Shaping a nanobody against a ribonuclease H

We start with a nanobody that rests all three CDR loops and a little of its framework on ribonuclease H from Tieghemiomyces parasiticus. Every verdict on binding here comes from a computed assessment of the interface, and the structures too are predicted rather than measured.

The target: MGNTKGYYRPRALTSAPKTLQVVYTDGMALRNGQADASGGVGVYFGPGDSRNISEPLKGARQTNQRAGLEAIKRAVESTPRNVPLRVRTDSSYAVGGLSDWGDRWESNGWTNSRGQPVANKDLFKEIGGLVKERTAPTTFEHVYAHRGSYGNQQAGNLARRGA

The starting nanobody: QVQLVETGGGLVQAGGSLRLSCAASGSISGIQLMGWFRQAPGKEREFVATIRVSNGRLYYADSVKGRFTISRDNGKNMVYLQMHSLKPEDTAIYYCAALGVVKSSSGNPYDYWGQGTQVTVSS

Predicted starting complex, target first:
């Protein structure tokens, strides 16, 4: 009994390939939805990585959604164009827009299902353009903040410090 | 759940060609990328070629550009890798992948991988 099978094989199917850059992003706004809201942008590549970002959200529109999208933009900008990239975020809004709805919006003139202009289309268009200029693929993964992902917690800490 | 089954691997001489096929079954809605990765003995698994499902954009690793072509059928359940001008360094297990699968129910894997098919290129 015990470990007589010779060697332990890692469960490779539960982790990203090692040549894939995984980046965690988070955005938040203190007093989100209020006139005095203050947003923060967090990007976490890993411990001590010089590309990690903790900054205030720039611009007049200070919302959770904009901070989250800005964090994703910065992650894409900071990753070499020829390295496959996975951006992890707890924002289902951002993942939906970047991985599914964005191509439809581009084809219909950036109009949502209610016939109104897509909110934050400027940031979605910027991120889409950056992804198009990459020579390696990009995916967007939703992660649950409560599920104890260390990287998501670090991105969240960076976003809070930046707000 | 997504299930992926690769076929088409084998032994081929340098300069030769092979075509790999991947049949996808199950719920494939929400997949962001489909494609191929490979793992040579003693090396880490690496990106080979992928298709962005939403817009059909193709991505190739630098080492295979111009030699490999990825395609997907109209039913969107078959993915192919046409390999030409094969070199001994292309020897690897080739894995079909469906990456970034978002499911409404929690607990399911985000990425799905096939069992792999061996490609061996002899000099």
């Amino acid at each position: 009994m015990g470990n007589t099978k010779g060697y332990y094989r890692p469960r490779a199917l539960t982790s990203a390939p090692k040549t894939l850059q995984v980046v965690y992003t988070d955005g938040m706004a203190l007093r989100n939805g209020q006139a005095d809201a203050s947003g923060g942008v967090g990007v976490y590549f890993g411990p001590g990585d010089s590309r990690n970002i903790s900054e205030p959200l720039k611009g007049a529109r200070q919302t959770n959604q904009r901070a989250g999208l800005e964090a994703i933009k910065r992650a894409v900008e900071s990753t070499p164009r020829n390295v496959p990239l996975r951006v992890r975020t707890d924002s289902s809004y951002a993942v939906g827009g970047l991985s599914d709805w964005g191509d439809r919006w581009e084809s219909n003139g950036w109009t949502n299902s209610r016939g109104q202009p897509v909110a934050n289309k400027d940031l979605f268009k910027e991120i889409g353009g950056l992804v198009k200029e990459r020579t390696a693929p990009t995916t967007f993964e939703h992660v649950y903040a409560h599920r104890g992902s260390y990287g998501n917690q670090q991105a969240g800490n960076l976003a809070r410090r930046g707000a | 759940q997504v299930q992926l089954v690769e076929t088409g691997g084998g032994l081929v001489q340098a300069g030769g060609s092979l075509r790999l096929s991947c049949a996808a079954s199950g719920s494939i809605s929400g997949i962001q990328l489909m494609g191929w990765f490979r793992q040579a003995p003693g090396k880490e698994r690496e990106f080979v070629a992928t298709i962005r499902v939403s817009n059909g954009r193709l991505y190739y690793a630098d080492s295979v550009k111009g030699r490999f072509t990825i395609s997907r059928d109209n039913g969107k359940n078959m993915v192919y890798l046409q390999m030409h001008s094969l070199k001994p360094e292309d020897t690897a297990i080739y894995y079909c992948a469906a990456l970034g699968v978002v499911k409404s129910s929690s607990g399911n894997p985000y990425d799905y991988w096939g069992q792999g098919t061996q490609v061996t290129v002899s000099s």

Numbering is sequential along each chain, with no antibody scheme. From the binder's CDR1, Q32 lies against target T139 and hydrogen-bonds to the F140 backbone, while L33 covers target P137 and T139. Framework F47 meets target P84 and P137. From CDR2, S54 hydrogen-bonds to target D103, R57 bonds to the target backbone at K132, and Y59 rests on target A136 and P137. From CDR3, D111 forms a salt bridge with target R86. Every mutation is made in the binder, on the best design so far, which we call the template.

1. We begin with S to D at position 105, in CDR3. The modelled interaction gets stronger, and this design becomes the template. Neither the serine nor the aspartate holds a lasting contact with the target here. The binder repositions, but the contacts do not explain the gain.

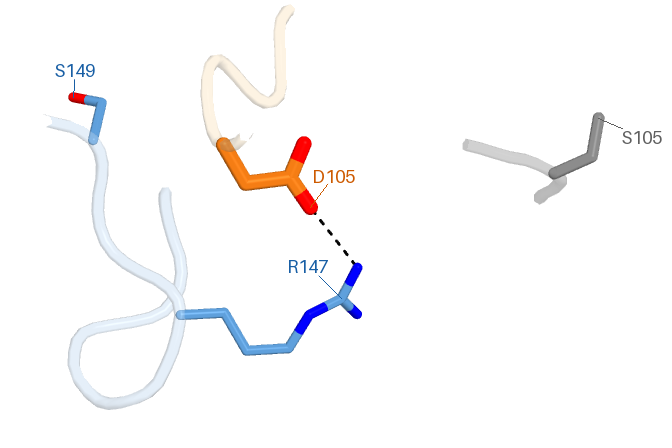
S to D at position 105, with the old binder laid onto the new pose, the old side chain in gray, the new one in orange, and target R147 and S149 in blue. Only one of the repeated predictions is pictured each time, with dashes for its possible hydrogen bonds; only those that persist from model to model count as bonds in the text.

2. Next is G to T at position 100, in CDR3. The calculation strongly disfavors it, so we keep the glycine. G100 grazes target R86 and E141, whereas threonine finds no stable partner. The binder shifts, its R57 gaining a hydrogen bond to the target's R134 backbone and its R45 losing a backbone bond to target T19. There may be little room for a side chain here, or the loop may need glycine's flexibility.

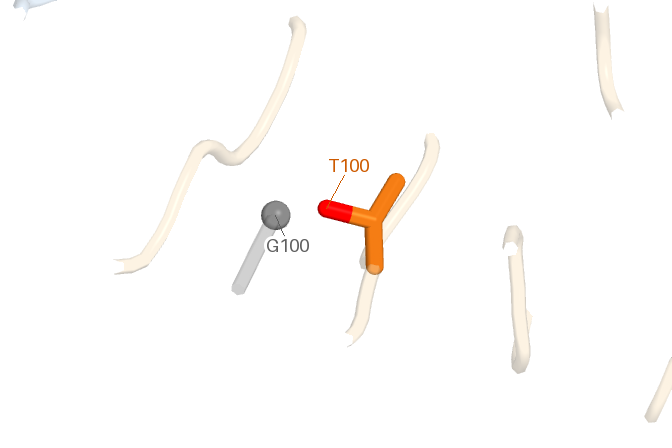
G to T at position 100, with no target residue near enough to draw.

3. Now take G to Q at position 100 with Y to R at position 112, both in CDR3. This design badly underperforms in silico, and the template stands. It replaces a lightly touching glycine and a tyrosine with no regular contact, and it cannot be placed reliably on the target. That fits a preference for glycine, though either mutation could be responsible.

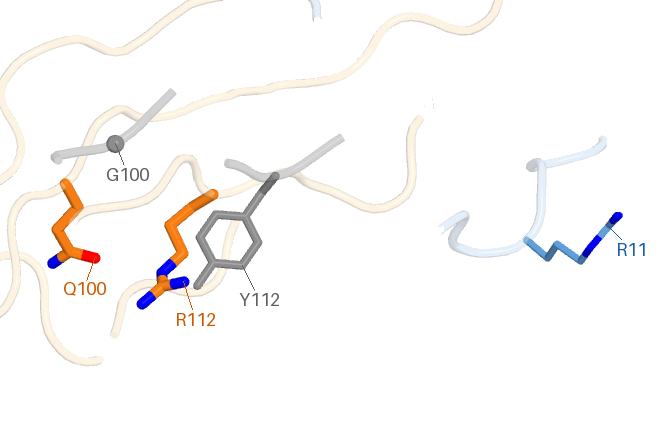
G to Q at position 100 and Y to R at position 112, with target R11.

4. This design pairs D to G at position 111 with Y to H at position 112. The pair is predicted to be very damaging and is dropped. The salt bridge to target R86 dwindles to a glancing touch, while position 112 stays disengaged. The shifted binder gains contacts from T50, S54 and P109 to target P137, D103 and R86, respectively, but these apparently do not compensate.

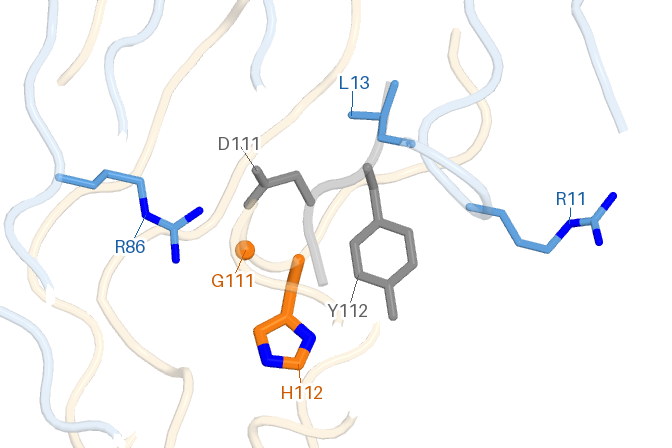
D to G at position 111 and Y to H at position 112, with target R11, L13 and R86.

5. What about D to Y at position 111 alone? The modelled interaction gets much weaker, and aspartate stays. No dependable placement emerges, so we cannot read new contacts. Tyrosine is bulky and neutral, and losing the charge that pairs with target R86 is a plausible cause.

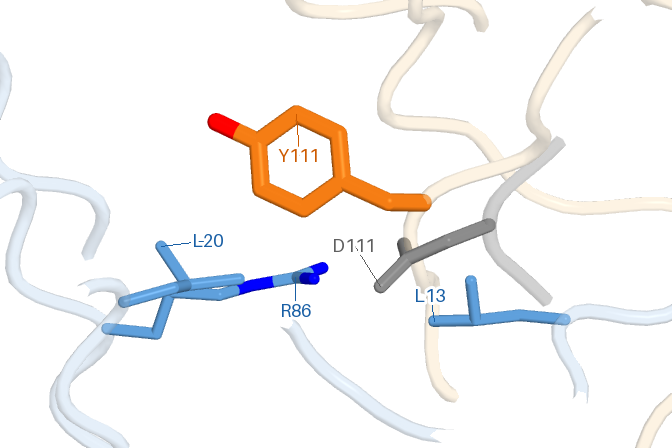
D to Y at position 111, laid onto the template's pose, with target L13, L20 and R86.

6. Here we have Q to N at position 32, in CDR1, and N to Y at position 55, in CDR2. Together they are expected to hurt greatly, and neither is kept. In the template, Q32 leans on target T139 and N55 has no settled partner. Asparagine may be too short, but the variant's position is uncertain and the two effects cannot be separated.

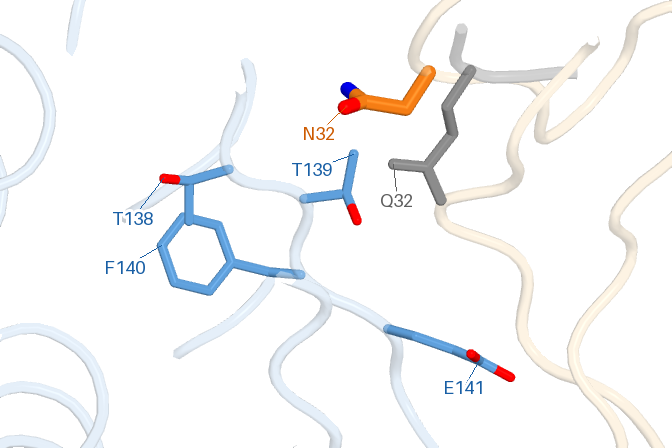
Q to N at position 32, with target T138, T139, F140 and E141.

7. We turn to S to R at position 54, in CDR2. The calculation favors it, giving us a new template. The serine has by now lost its steady contact. Arginine lies against target D100 and D103, forms a salt bridge with D103, and hydrogen-bonds to the backbone of S99 and D100. A long, positive side chain seems to suit this acidic patch. The binder also moves, adding hydrogen bonds from its R57 and V102 to the target backbone at R134 and H142, so the benefit may not all be local.

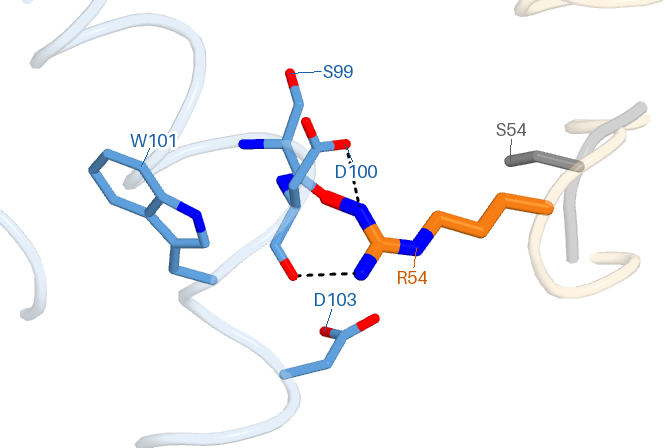
S to R at position 54, with target S99, D100, W101 and D103.

8. Back in CDR3, consider L to F at position 99 with Y to S at position 110. This design outperforms the template in silico, and both mutations carry forward. Neither old residue has a persistent contact. Now the phenylalanine ring sits against target L20 and R86, and the serine hydrogen-bonds to target R86 and E141. As the binder resettles, its T50 meets target P137 and its G100 backbone bonds to R86, while its F37 leaves target L20. The backbone bond with target H142 passes from binder V102 to V101. Either mutation, or both, may supply the gain.

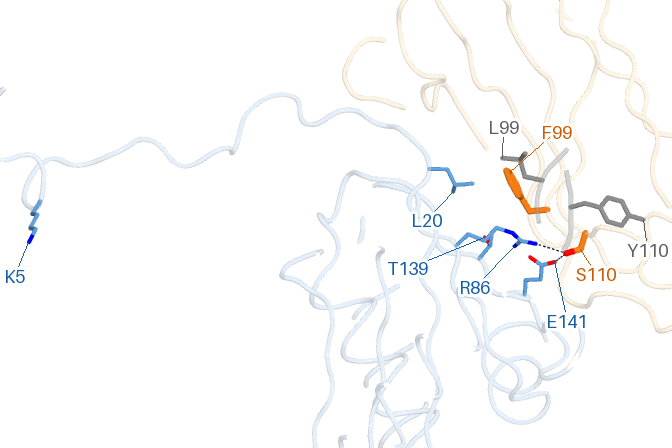
L to F at position 99 and Y to S at position 110, with target L20, R86, T139 and E141.

9. The next design combines R to S at position 57 with D to Q at position 111. It is heavily disfavored by the calculation and set aside. In the template, R57 bonds to the target backbone at K132 and R134, and D111 pairs with both target R86 and R88. The variant has no trustworthy pose, but serine's short reach and glutamine's lack of charge could each matter.

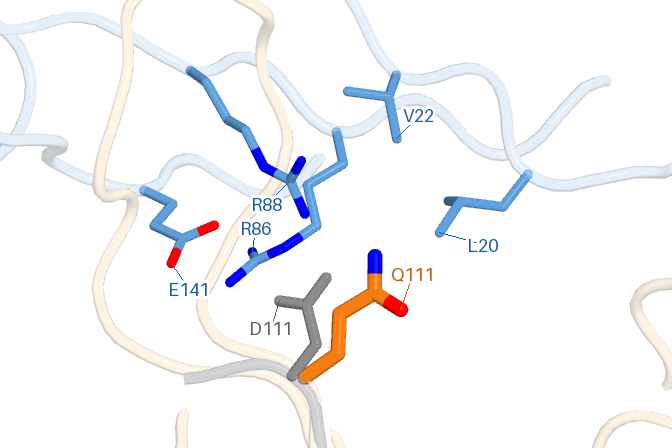
D to Q at position 111, laid onto the template's pose, with target R86, R88 and E141.

10. Now comes S to N at position 110. The modelled interaction gets weaker, so serine remains. Asparagine still hydrogen-bonds to target R86 and E141, although elsewhere binder R54 loses a salt bridge that the template makes with target D100. The local contacts do not explain the decline; perhaps the smaller residue fits more easily.

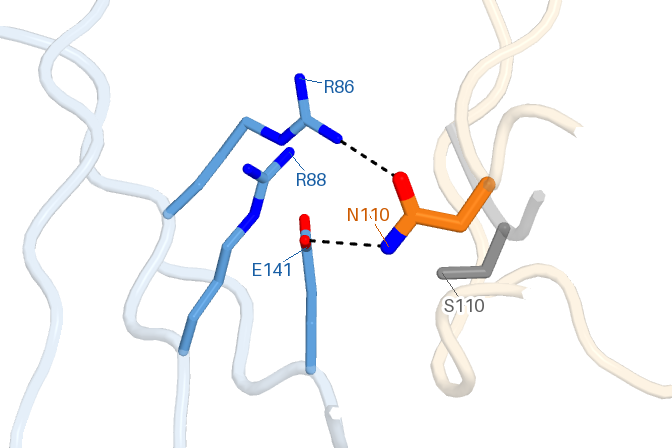
S to N at position 110, with target R86, R88 and E141.

11. Consider V to I at position 101 with D to P at position 111, both in CDR3. The combination is expected to hurt severely and is discarded. Valine rests on target S99 and pairs backbones with H142, whereas isoleucine only brushes S99 and F140. Proline skims target L20 and R86, with both salt bridges gone. Binder S110 also loses its bond to target E141, among other changes, suggesting a disturbance along the loop.

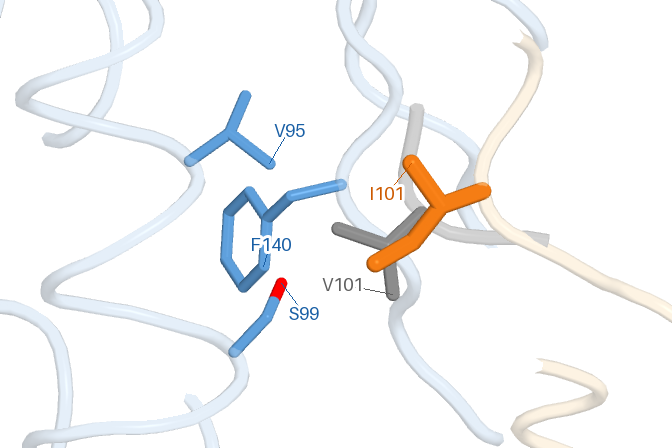
V to I at position 101, with target V95, S99 and F140.

12. This design has R to E at position 52, in CDR2, and F to L at position 99. It underperforms in silico, leaving the template unchanged. Glutamate gives up arginine's hydrogen bond to the target's T138 backbone. Leucine scarcely reaches target R86, where phenylalanine covers both R86 and L20. The binder shifts, gaining a bond from D62 to target N82 but losing contacts from its T50, R54 and G100. Both mutations may contribute.

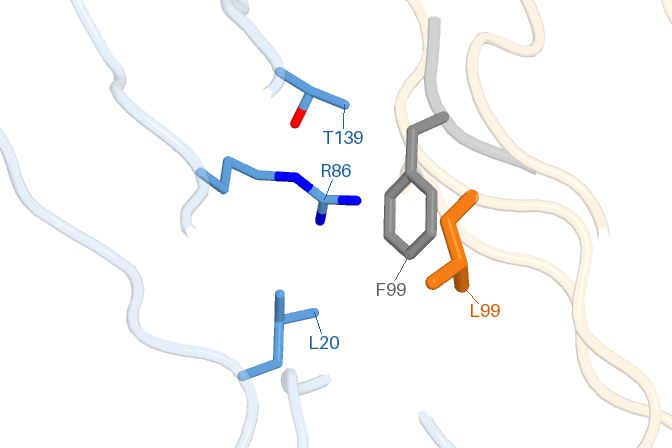
F to L at position 99, with target L20, R86 and T139.

13. Next we take R to S at position 54 with K to Q at position 103, the latter in CDR3. The pair is predicted to be advantageous, and this design becomes the template. Serine surrenders the salt bridges to target D100 and D103, but also removes a positive charge near target R104. Glutamine keeps lysine's backbone pairing with target H142 and its contact with Y144, then adds contact with V143 and a hydrogen bond to the Y144 backbone. Binder P109 also meets target R88. The closer CDR3 fit may outweigh the lost bridges, though neither mutation is isolated here.

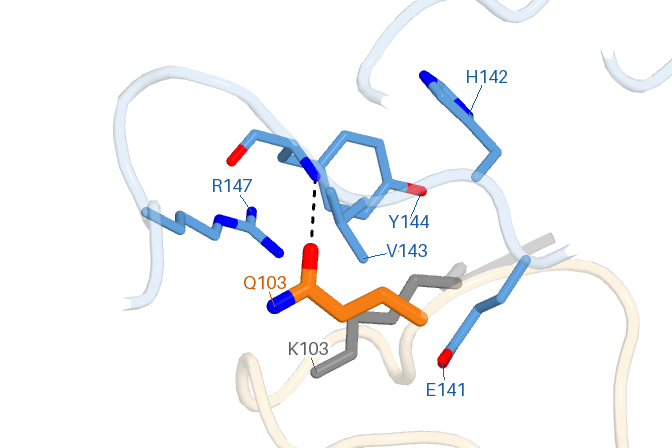
K to Q at position 103, with target H142, V143 and Y144.

14. Here is I to L at position 28, in CDR1, with S to I at position 110. The modelled interaction gets far weaker, and we keep neither. Position 28 has no stable contact either way, while isoleucine at 110 loses all of serine's hydrogen bonds to target R86 and E141. The binder moves, shedding contacts from its F37, T50 and R57. Position 110 is the likelier cause, though that is an inference.

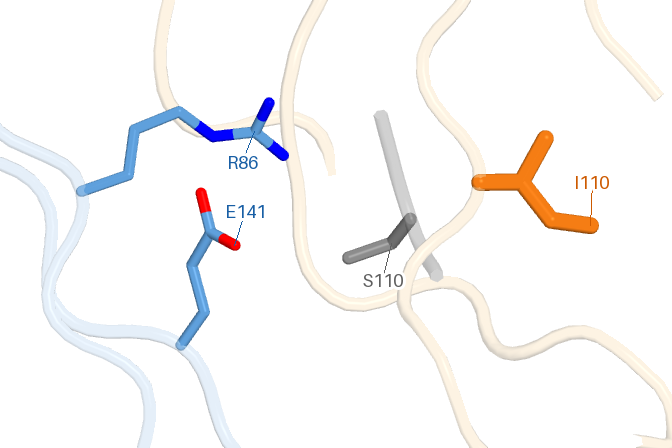
S to I at position 110, with target R86 and E141.

15. Now take Q to D at position 32. It is predicted to be highly damaging, so glutamine stays. Q32 lies on target T139 and hydrogen-bonds to the F140 backbone, while the variant cannot be positioned with confidence. Aspartate is shorter and lacks an amide donor. Together with the earlier asparagine design, this suggests that reach matters.

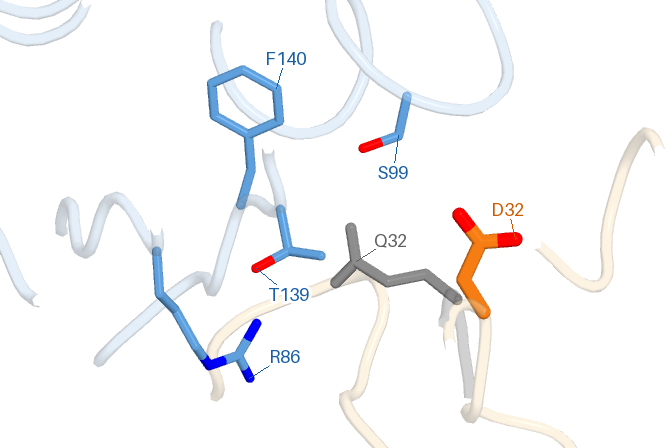
Q to D at position 32, laid onto the template's pose, with target T139 and F140.

The best design overall is design 13, whose predicted interaction is far stronger than the starting one, with a confidently modelled interface. It carries F99, Q103, D105 and S110, all in CDR3, and position 54 is serine again.

Its sequence: QVQLVETGGGLVQAGGSLRLSCAASGSISGIQLMGWFRQAPGKEREFVATIRVSNGRLYYADSVKGRFTISRDNGKNMVYLQMHSLKPEDTAIYYCAAFGVVQSDSGNPSDYWGQGTQVTVSS

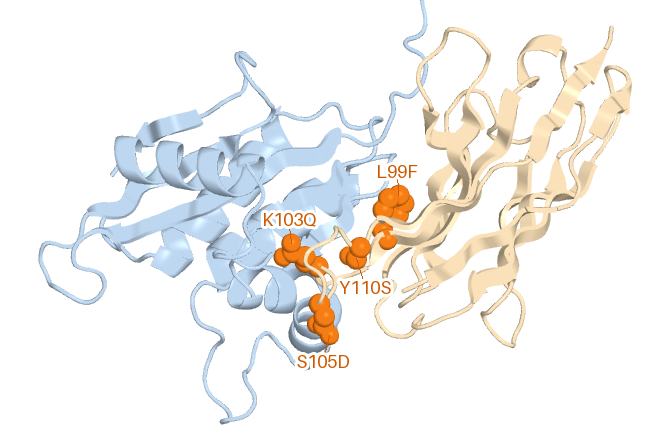
The whole final complex, with the target in pale blue, the binder in pale orange, and side chains that differ from the start as orange spheres.

So what does this target want? Around its R86, R88 and E141, the predictions favor a binder with a negative aspartate at 111, a small hydrogen-bonding serine at 110, glycine at 100, and probably an aromatic ring at 99 reaching target L20. Along target H142 to Y144, they favor backbone pairing from binder V101 and Q103. They also prefer aspartate to serine at 105, whose backbone ends up bonded to target R147.

Outside CDR3, the favored design keeps glutamine at 32 against target T139 and F140. Its L33, F37, F47, T50 and Y59 offer largely nonpolar surfaces around target P84, A136 and P137, while its arginines at 52 and 57 reach the target backbone. The predictions argue against removing the charge at 111, adding a side chain at 100, shortening residue 32, or making residue 110 larger or nonpolar.